Interviewer: The target is a bacterial cupin type-2 domain-containing protein: MSDAKVVRLEDTEVVPFGPLAHYQPIIGDDEGTTPIRTGIQTSQPGYEAPLHSHPYLEILHILDGTAEAWFEGHEDRKVLLRKGDTIALPPGVPHSFRVVGDEVLRLLGTHVSPRRIVAYRDGGPTDGRGYRVDDSETPGPDRS

The starting antibody Fv, numbered sequentially along each chain, is: VH: QITLKESGPTLVKPTQTLTLTCTFSGFLLSLSEVDASWIRQPPGKALEWLASIFFLNWKVYNPSLKSRLTVTKDTSKNQVVLTMTNMDPVDTATYYCARIEDFALAYWGQGTLVTVSS VL: DIQMTQSPSSLSTSVGDRVTITCRASQDVVTVLAWYQQKPGKAPKLLIYDADKLHSGVASRFSGSGSGTDFTFTISSLQPEDVATYFCQQTIDLPWTFGQGTKLEIK

Backbone model:
Amino acid sequence: MSDAKVVRLEDTEVVPFGPLAHYQPIIGDDEGTTPIRTGIQTSQPGYEAPLHSHPYLEILHILDGTAEAWFEGHEDRKVLLRKGDTIALPPGVPHSFRVVGDEVLRLLGTHVSPRRIVAYRDGGPTDGRGYRVDDSETPGPDRS
Amino acid sequence: QITLKESGPTLVKPTQTLTLTCTFSGFLLSLSEVDASWIRQPPGKALEWLASIFFLNWKVYNPSLKSRLTVTKDTSKNQVVLTMTNMDPVDTATYYCARIEDFALAYWGQGTLVTVSS
Amino acid sequence: DIQMTQSPSSLSTSVGDRVTITCRASQDVVTVLAWYQQKPGKAPKLLIYDADKLHSGVASRFSGSGSGTDFTFTISSLQPEDVATYFCQQTIDLPWTFGQGTKLEIK
């Protein structure tokens, strides 16, 4: 496979998502040269993603552990997601998810966009790479 | 070249249901997934987004109008259709359809003025 | 809802002048901000998407800049055919919202 691009997870950047989670981007670059972006999120028990949306399709596939996800205004209709499950999240609709139980959650996230764009409901800013800004690196709201 | 054209009634009485059709030319909805929006502009006023339909047949609506709106896609006719119930004179506006690309409304129809009066 | 506030509401200037229009969002829209031109009796035309990217076929005298909440649209040298209303739009979060527009005229 002379022209294949191989990314080894152990060689990827680790982006902290607060004290309980981190994200490892796989496919994508800062120049936006790929039509999609992928990454692995690892989240400890107690993690909850801040309520947020994307202007594009997001797909989450559960590799390990259990999560529940919901849309803003529909917190009574949470969807349970276990290993092997996939959820597709529509553009522009705020959502969140949390780790359920005592196992570490691992998921493959796919953003159907050349750039990572996240709009946080609380208005929190993002940096030029689309990651939530926390000026002091103090523990804050969980990230996704 | 991609073109969009709105069609439907230009005069509607209060309480009636408006149905507008956006017909696409220059590509086939059956061959590619296209994201489309409906927008309106009352005379002399700002544009207002009404509804969008995305791939996987996802539909999103302006919350202030959600109970009155339905958007559908008919790929066999190369069309996107908007239905708006219980029309009122304040709904008098030019109605546009548009194709979404790169998070923007890249191609617009010419618009159709809909007047709501008795 | 994210409110989009444009300034100025109208502008009268001369051919060849540099024109600047601003758009402020009530919340962070990152760079998910578009600029449209609308001539009287016509549909809007996309000029700038993603804050600073020129849409295909748009003249290079048009440009955009900004991120977050403060955005600027610029015409480097005004031409007679640029008489129109210009408005911004965010598409990061529903409902998608437009600025009220800036009417541009030539003295």

Designer: All structures and binding outcomes here are computed predictions, not laboratory measurements.

Interviewer: What does the first trial show, with heavy-chain W58K and light-chain T31Q and D93Q?

Designer: It is expected to bind about as well as the start, which remains the current lead. Heavy-chain Trp58 covers target Leu57 and Ala88 through Pro91, whereas lysine reaches only Pro90. Light-chain Gln31 loses threonine's hydrogen bond to target Arg115. Light-chain Gln93 may compensate, trading a salt bridge with target Arg121 for hydrogen bonds to Arg121, Ser53 and the Ala119 backbone, plus contact with Pro94.

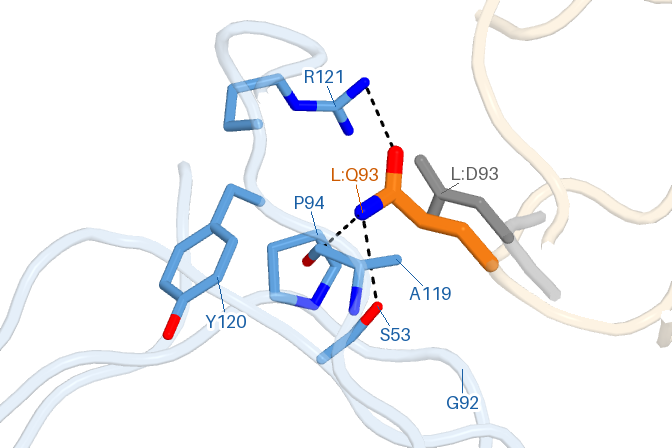
Light-chain D93Q near target Ser53, Pro94, Ala119 and Arg121, with the old side chain gray, the new one orange and the target blue. Dashes in these pictures mark polar contacts in a single prediction; only those that persist from model to model count as bonds in the text.

Interviewer: What about heavy-chain F103P with light-chain I92V?

Designer: That is expected to be a much weaker binder. Heavy-chain Phe103 lies against target Pro55, Tyr56 and Ile117, and light-chain Ile92 against target Ile117 and Ala119. Shrinking both may uncover this hydrophobic patch, but the variant cannot be placed reliably, so its contacts are unknown.

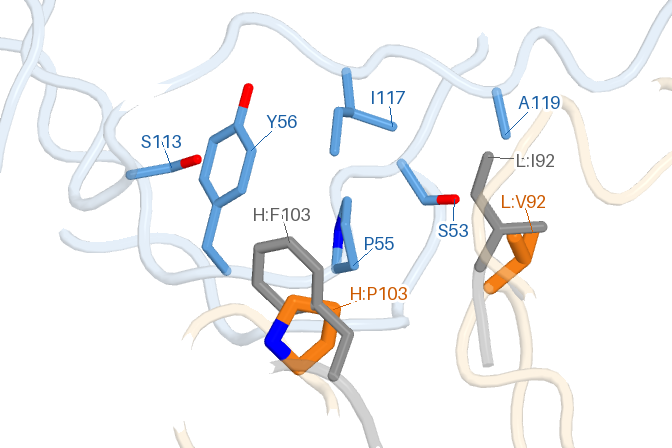
Heavy-chain F103P and light-chain I92V near target Pro55, Tyr56, Ile117 and Ala119.

Interviewer: And heavy-chain F103P with light-chain I92L?

Designer: Again a much weaker binder is expected, with no dependable bound structure. Leucine preserves isoleucine's size, but that does not rescue a design lacking the aromatic ring in CDR-H3.

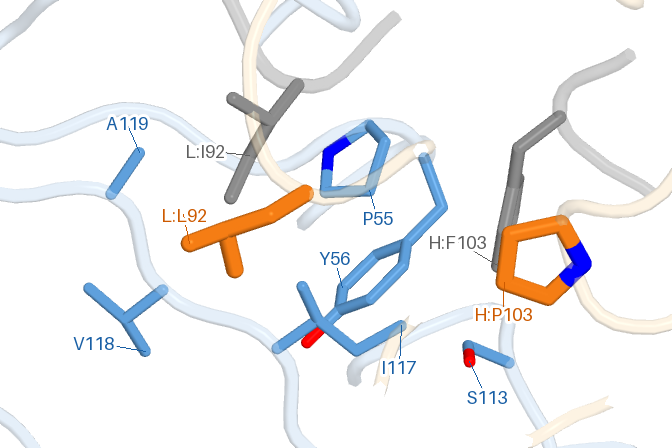
Heavy-chain F103P and light-chain I92L near target Pro55, Tyr56, Ile117 and Ala119.

Interviewer: How does light-chain W96Y fare alone?

Designer: Predicted binding is essentially unchanged, so the mutation is not kept. Neither ring at this CDR-L3 position touches the target consistently.

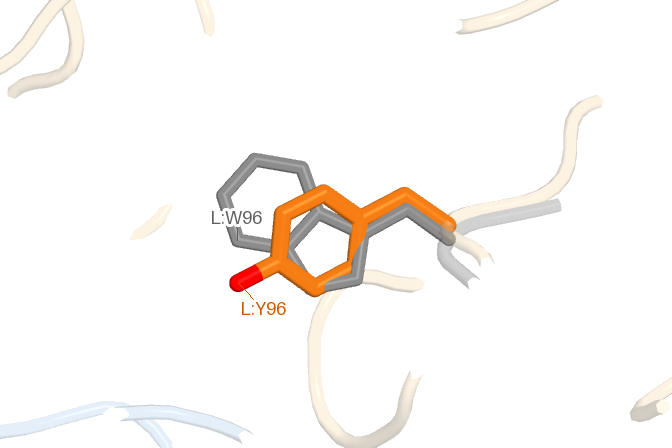
Light-chain W96Y, with no target residue close enough to draw.

Interviewer: What happens with heavy-chain F55W and light-chain T31D?

Designer: This is expected to be a stronger binder, and it becomes the current lead. In CDR-L1, light-chain Asp31 turns a hydrogen bond with target Arg115 into a salt bridge, joining light-chain Asp50 at that positive charge. Light-chain Val30, Ile92 and Asp93 gain contacts with target Ala119, Pro55 and Ser53, respectively. Meanwhile, heavy-chain positions 55 and 58 lose touch with target Leu57 and Leu89. The charge pairing is a plausible cause, though neither mutation is tested alone.

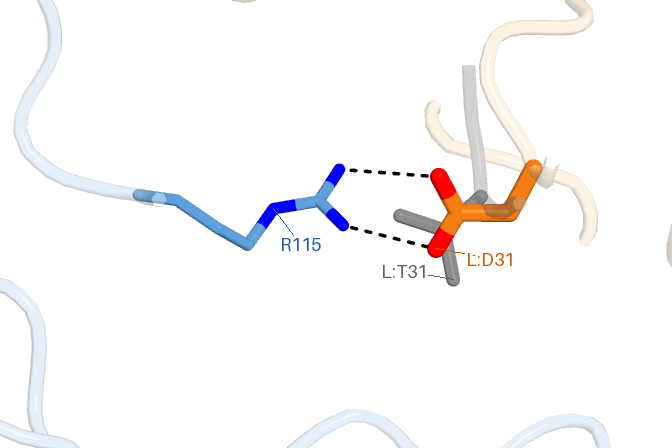
Light-chain T31D beside target Arg115.

Interviewer: What do light-chain K53T, D93E and L94V do to that lead?

Designer: They are expected to give a comparable binder, and none is kept. Light-chain position 53 has no lasting contact either way. Light-chain Glu93 retains the salt bridge to target Arg121 and meets Pro94, but loses the Ser53 hydrogen bond and approaches negatively charged Glu72. Light-chain Val94, like leucine, rests on target Gly92 and shares a backbone hydrogen bond with it.

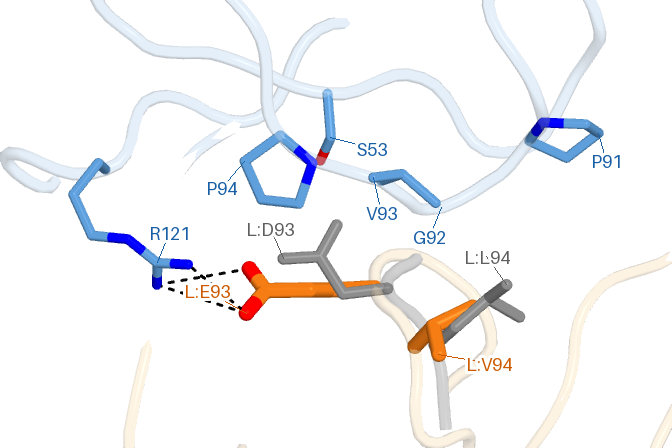
Light-chain D93E and L94V near target Ser53, Gly92, Pro94 and Arg121.

Interviewer: How about light-chain Q27W, D28K and L94E?

Designer: The prediction is a much weaker binder. Light-chain Trp27 leans on target Arg121 where glutamine makes a hydrogen bond, while light-chain Lys28 gains one to the target's Gly123 backbone. Light-chain Glu94 keeps its backbone bond but shifts its packing from target Gly92 to Val93. A charge against that nonpolar residue may be costly, as may the lost bond to the arginine.

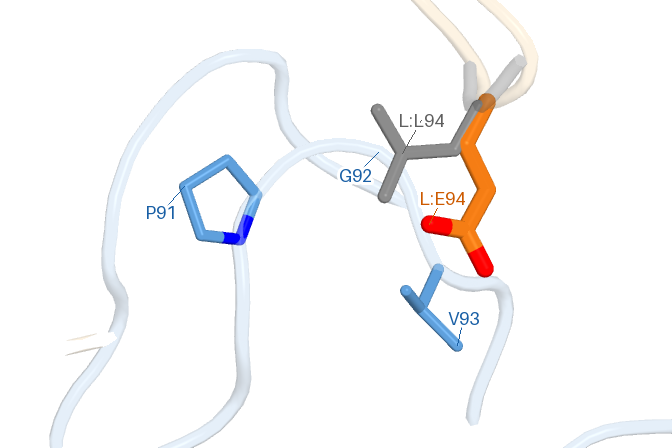
Light-chain L94E near target Pro91, Gly92 and Val93.

Interviewer: And heavy-chain F103Y with light-chain D50R and D52E?

Designer: This too is expected to be a far weaker binder. Heavy-chain Tyr103 keeps the ring's contacts and adds a hydrogen bond to target Ser113, and light-chain position 52 stays off the interface. The likeliest culprit is light-chain Arg50, which replaces a salt bridge to target Arg115 with neighboring positive charges.

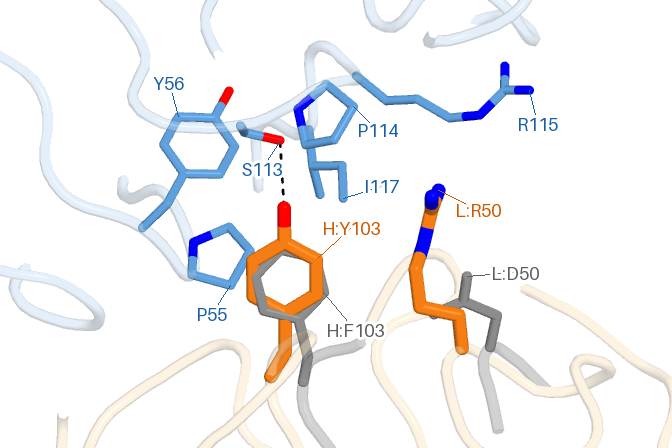
Heavy-chain F103Y and light-chain D50R near target Pro55, Tyr56, Ser113 and Arg115.

Interviewer: What does light-chain I92L do by itself?

Designer: It is expected to make a much weaker binder. Leucine still touches target Pro55 and Ala119, but light-chain Gln27, Val30 and Val32 lose their respective contacts with target Arg121, Ala119 and Pro55. Moving the side chain's branch point may disturb how neighboring CDR-L1 sits. The earlier loss with this mutation therefore cannot be pinned on heavy-chain F103P.

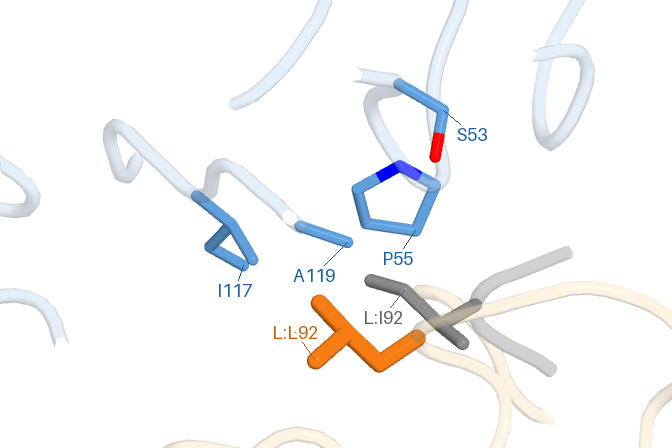
Light-chain I92L near target Pro55, Ile117 and Ala119.

Interviewer: Suppose heavy-chain F103D accompanies light-chain I92L?

Designer: A far weaker binder than the current lead is expected, and its position on the target is uncertain. Aspartate probably suits the hydrophobic patch under heavy-chain Phe103 poorly, but the leucine alone is already damaging.

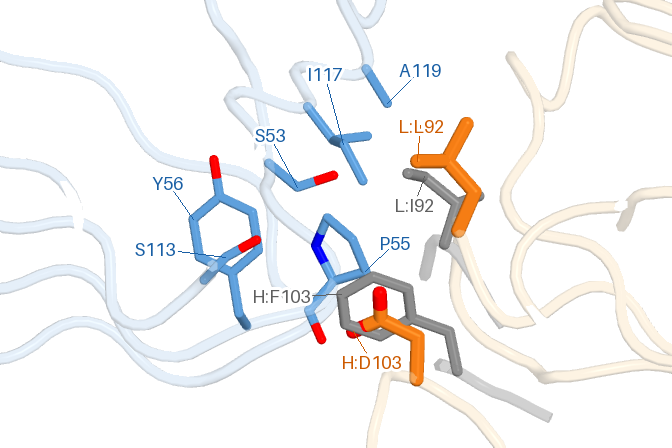
Heavy-chain F103D and light-chain I92L near target Pro55, Tyr56, Ile117 and Ala119.

Interviewer: What comes of light-chain D28H, I92M and D93E?

Designer: They are expected to yield a stronger binder, and all three enter the current lead. Light-chain Met92 keeps target Pro55 and Ala119 and adds His54 and Ile117, perhaps because an unbranched, flexible side chain fits where leucine does not. Light-chain His28, like aspartate, only grazes the target. Light-chain Glu93 again holds target Arg121 and trades Ser53 for Pro94, close to Glu72. Methionine is a tempting explanation, but its effect is not isolated.

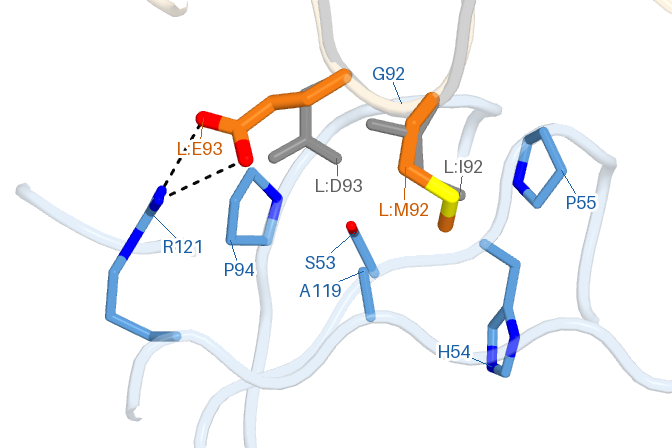
Light-chain I92M and D93E near target His54, Pro55, Pro94, Ala119 and Arg121.

Interviewer: What about heavy-chain V60F?

Designer: It is expected to be a stronger binder and takes over as the current lead. Valine at this CDR-H2 position hardly reaches target Pro90 and Pro91, whereas phenylalanine settles against Pro90 and Val93. Heavy-chain Trp55 also gains target Leu57, and heavy-chain Trp58 gains target Leu89 and Pro91, suggesting that the larger side chain helps seat the whole loop.

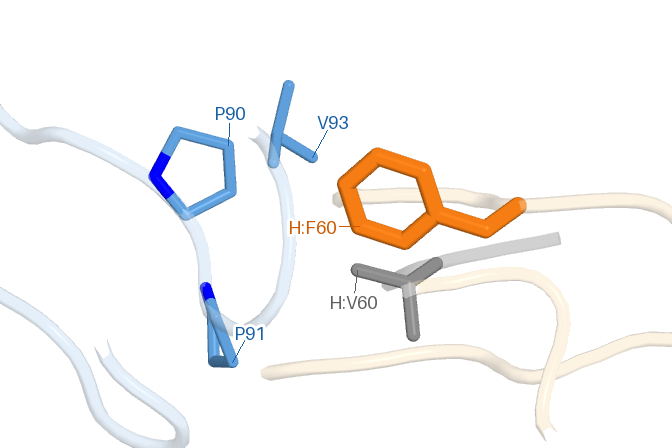
Heavy-chain V60F near target Pro90, Pro91 and Val93.

Interviewer: How do heavy-chain W58L and light-chain M92Y fare?

Designer: The pair is expected to be a much weaker binder, with no trustworthy placement from which to read contacts. Leucine may cover too little of the target surface around Pro90, and tyrosine may be too bulky for methionine's space by target Pro55.

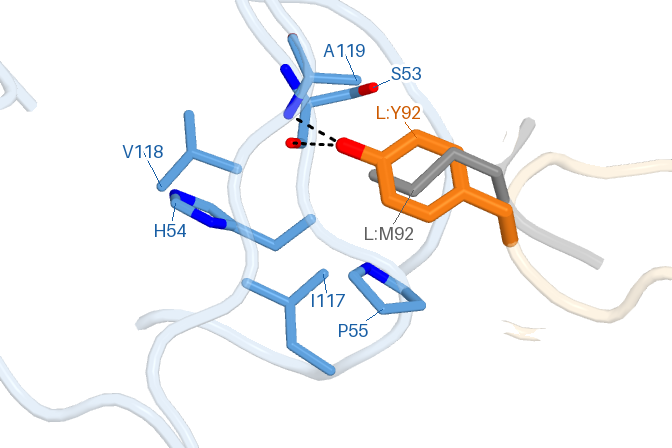
Light-chain M92Y near target His54, Pro55, Ile117 and Ala119.

Interviewer: And heavy-chain F60Y?

Designer: Expected binding is about the same, so phenylalanine stays. Both rings contact target Pro90 and Val93. The hydroxyl appears to add little, even though heavy-chain Trp55 now reaches target Val112.

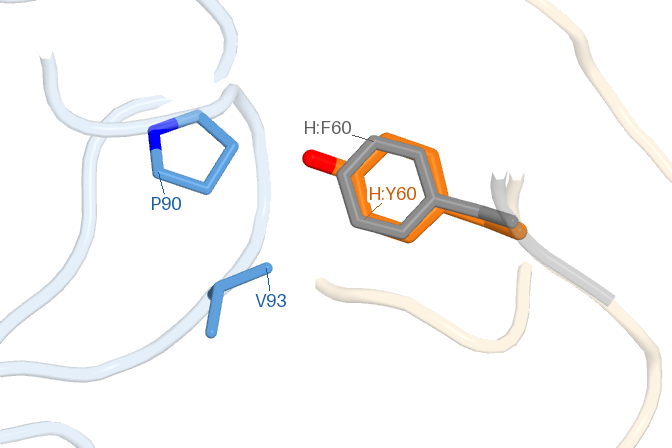
Heavy-chain F60Y near target Pro90 and Val93.

Interviewer: Which design is best overall?

Designer: The one with heavy-chain F55W and V60F and light-chain D28H, T31D, I92M and D93E. Its interface is confidently modelled, and it is expected to be a much stronger binder than the start: VH: QITLKESGPTLVKPTQTLTLTCTFSGFLLSLSEVDASWIRQPPGKALEWLASIFWLNWKFYNPSLKSRLTVTKDTSKNQVVLTMTNMDPVDTATYYCARIEDFALAYWGQGTLVTVSS VL: DIQMTQSPSSLSTSVGDRVTITCRASQHVVDVLAWYQQKPGKAPKLLIYDADKLHSGVASRFSGSGSGTDFTFTISSLQPEDVATYFCQQTMELPWTFGQGTKLEIK

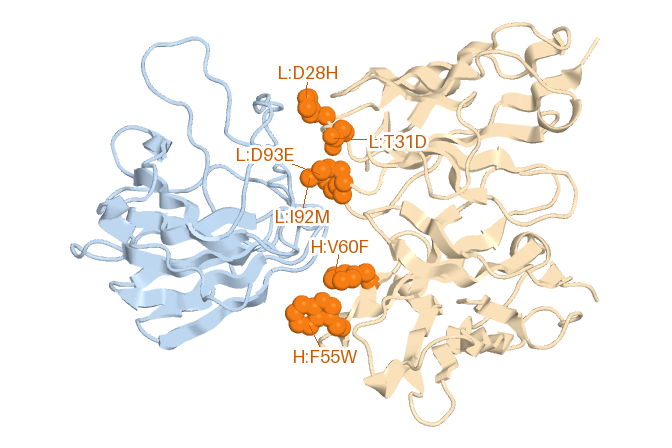
The final complex, with the target pale blue, the binder pale orange and the side chains that differ from the start as orange spheres.

Interviewer: What does this target want from a binder?

Designer: The predictions favor hydrophobic cover over two patches. Aromatic heavy-chain residues 54, 58 and 60 lie over target Pro90, Pro91 and their neighbors. Heavy-chain Phe103 and light-chain Val30, Val32 and Met92 cover the target around Pro55, Ile117 and Ala119. Shape matters at light-chain 92, where isoleucine and methionine appear in leads but leucine fares badly.

They also favor acidic light-chain residues 31 and 50 facing target Arg115, hydrogen-bonding or acidic light-chain residues 27 and 93 facing target Arg121, and leucine or valine at light-chain 94 beside target Gly92. With less certainty, because those mutations come in groups, they argue against positive charge at light-chain 50, negative charge at light-chain 94, a bulky ring at light-chain 92, and removing the rings at heavy-chain 58 and 103.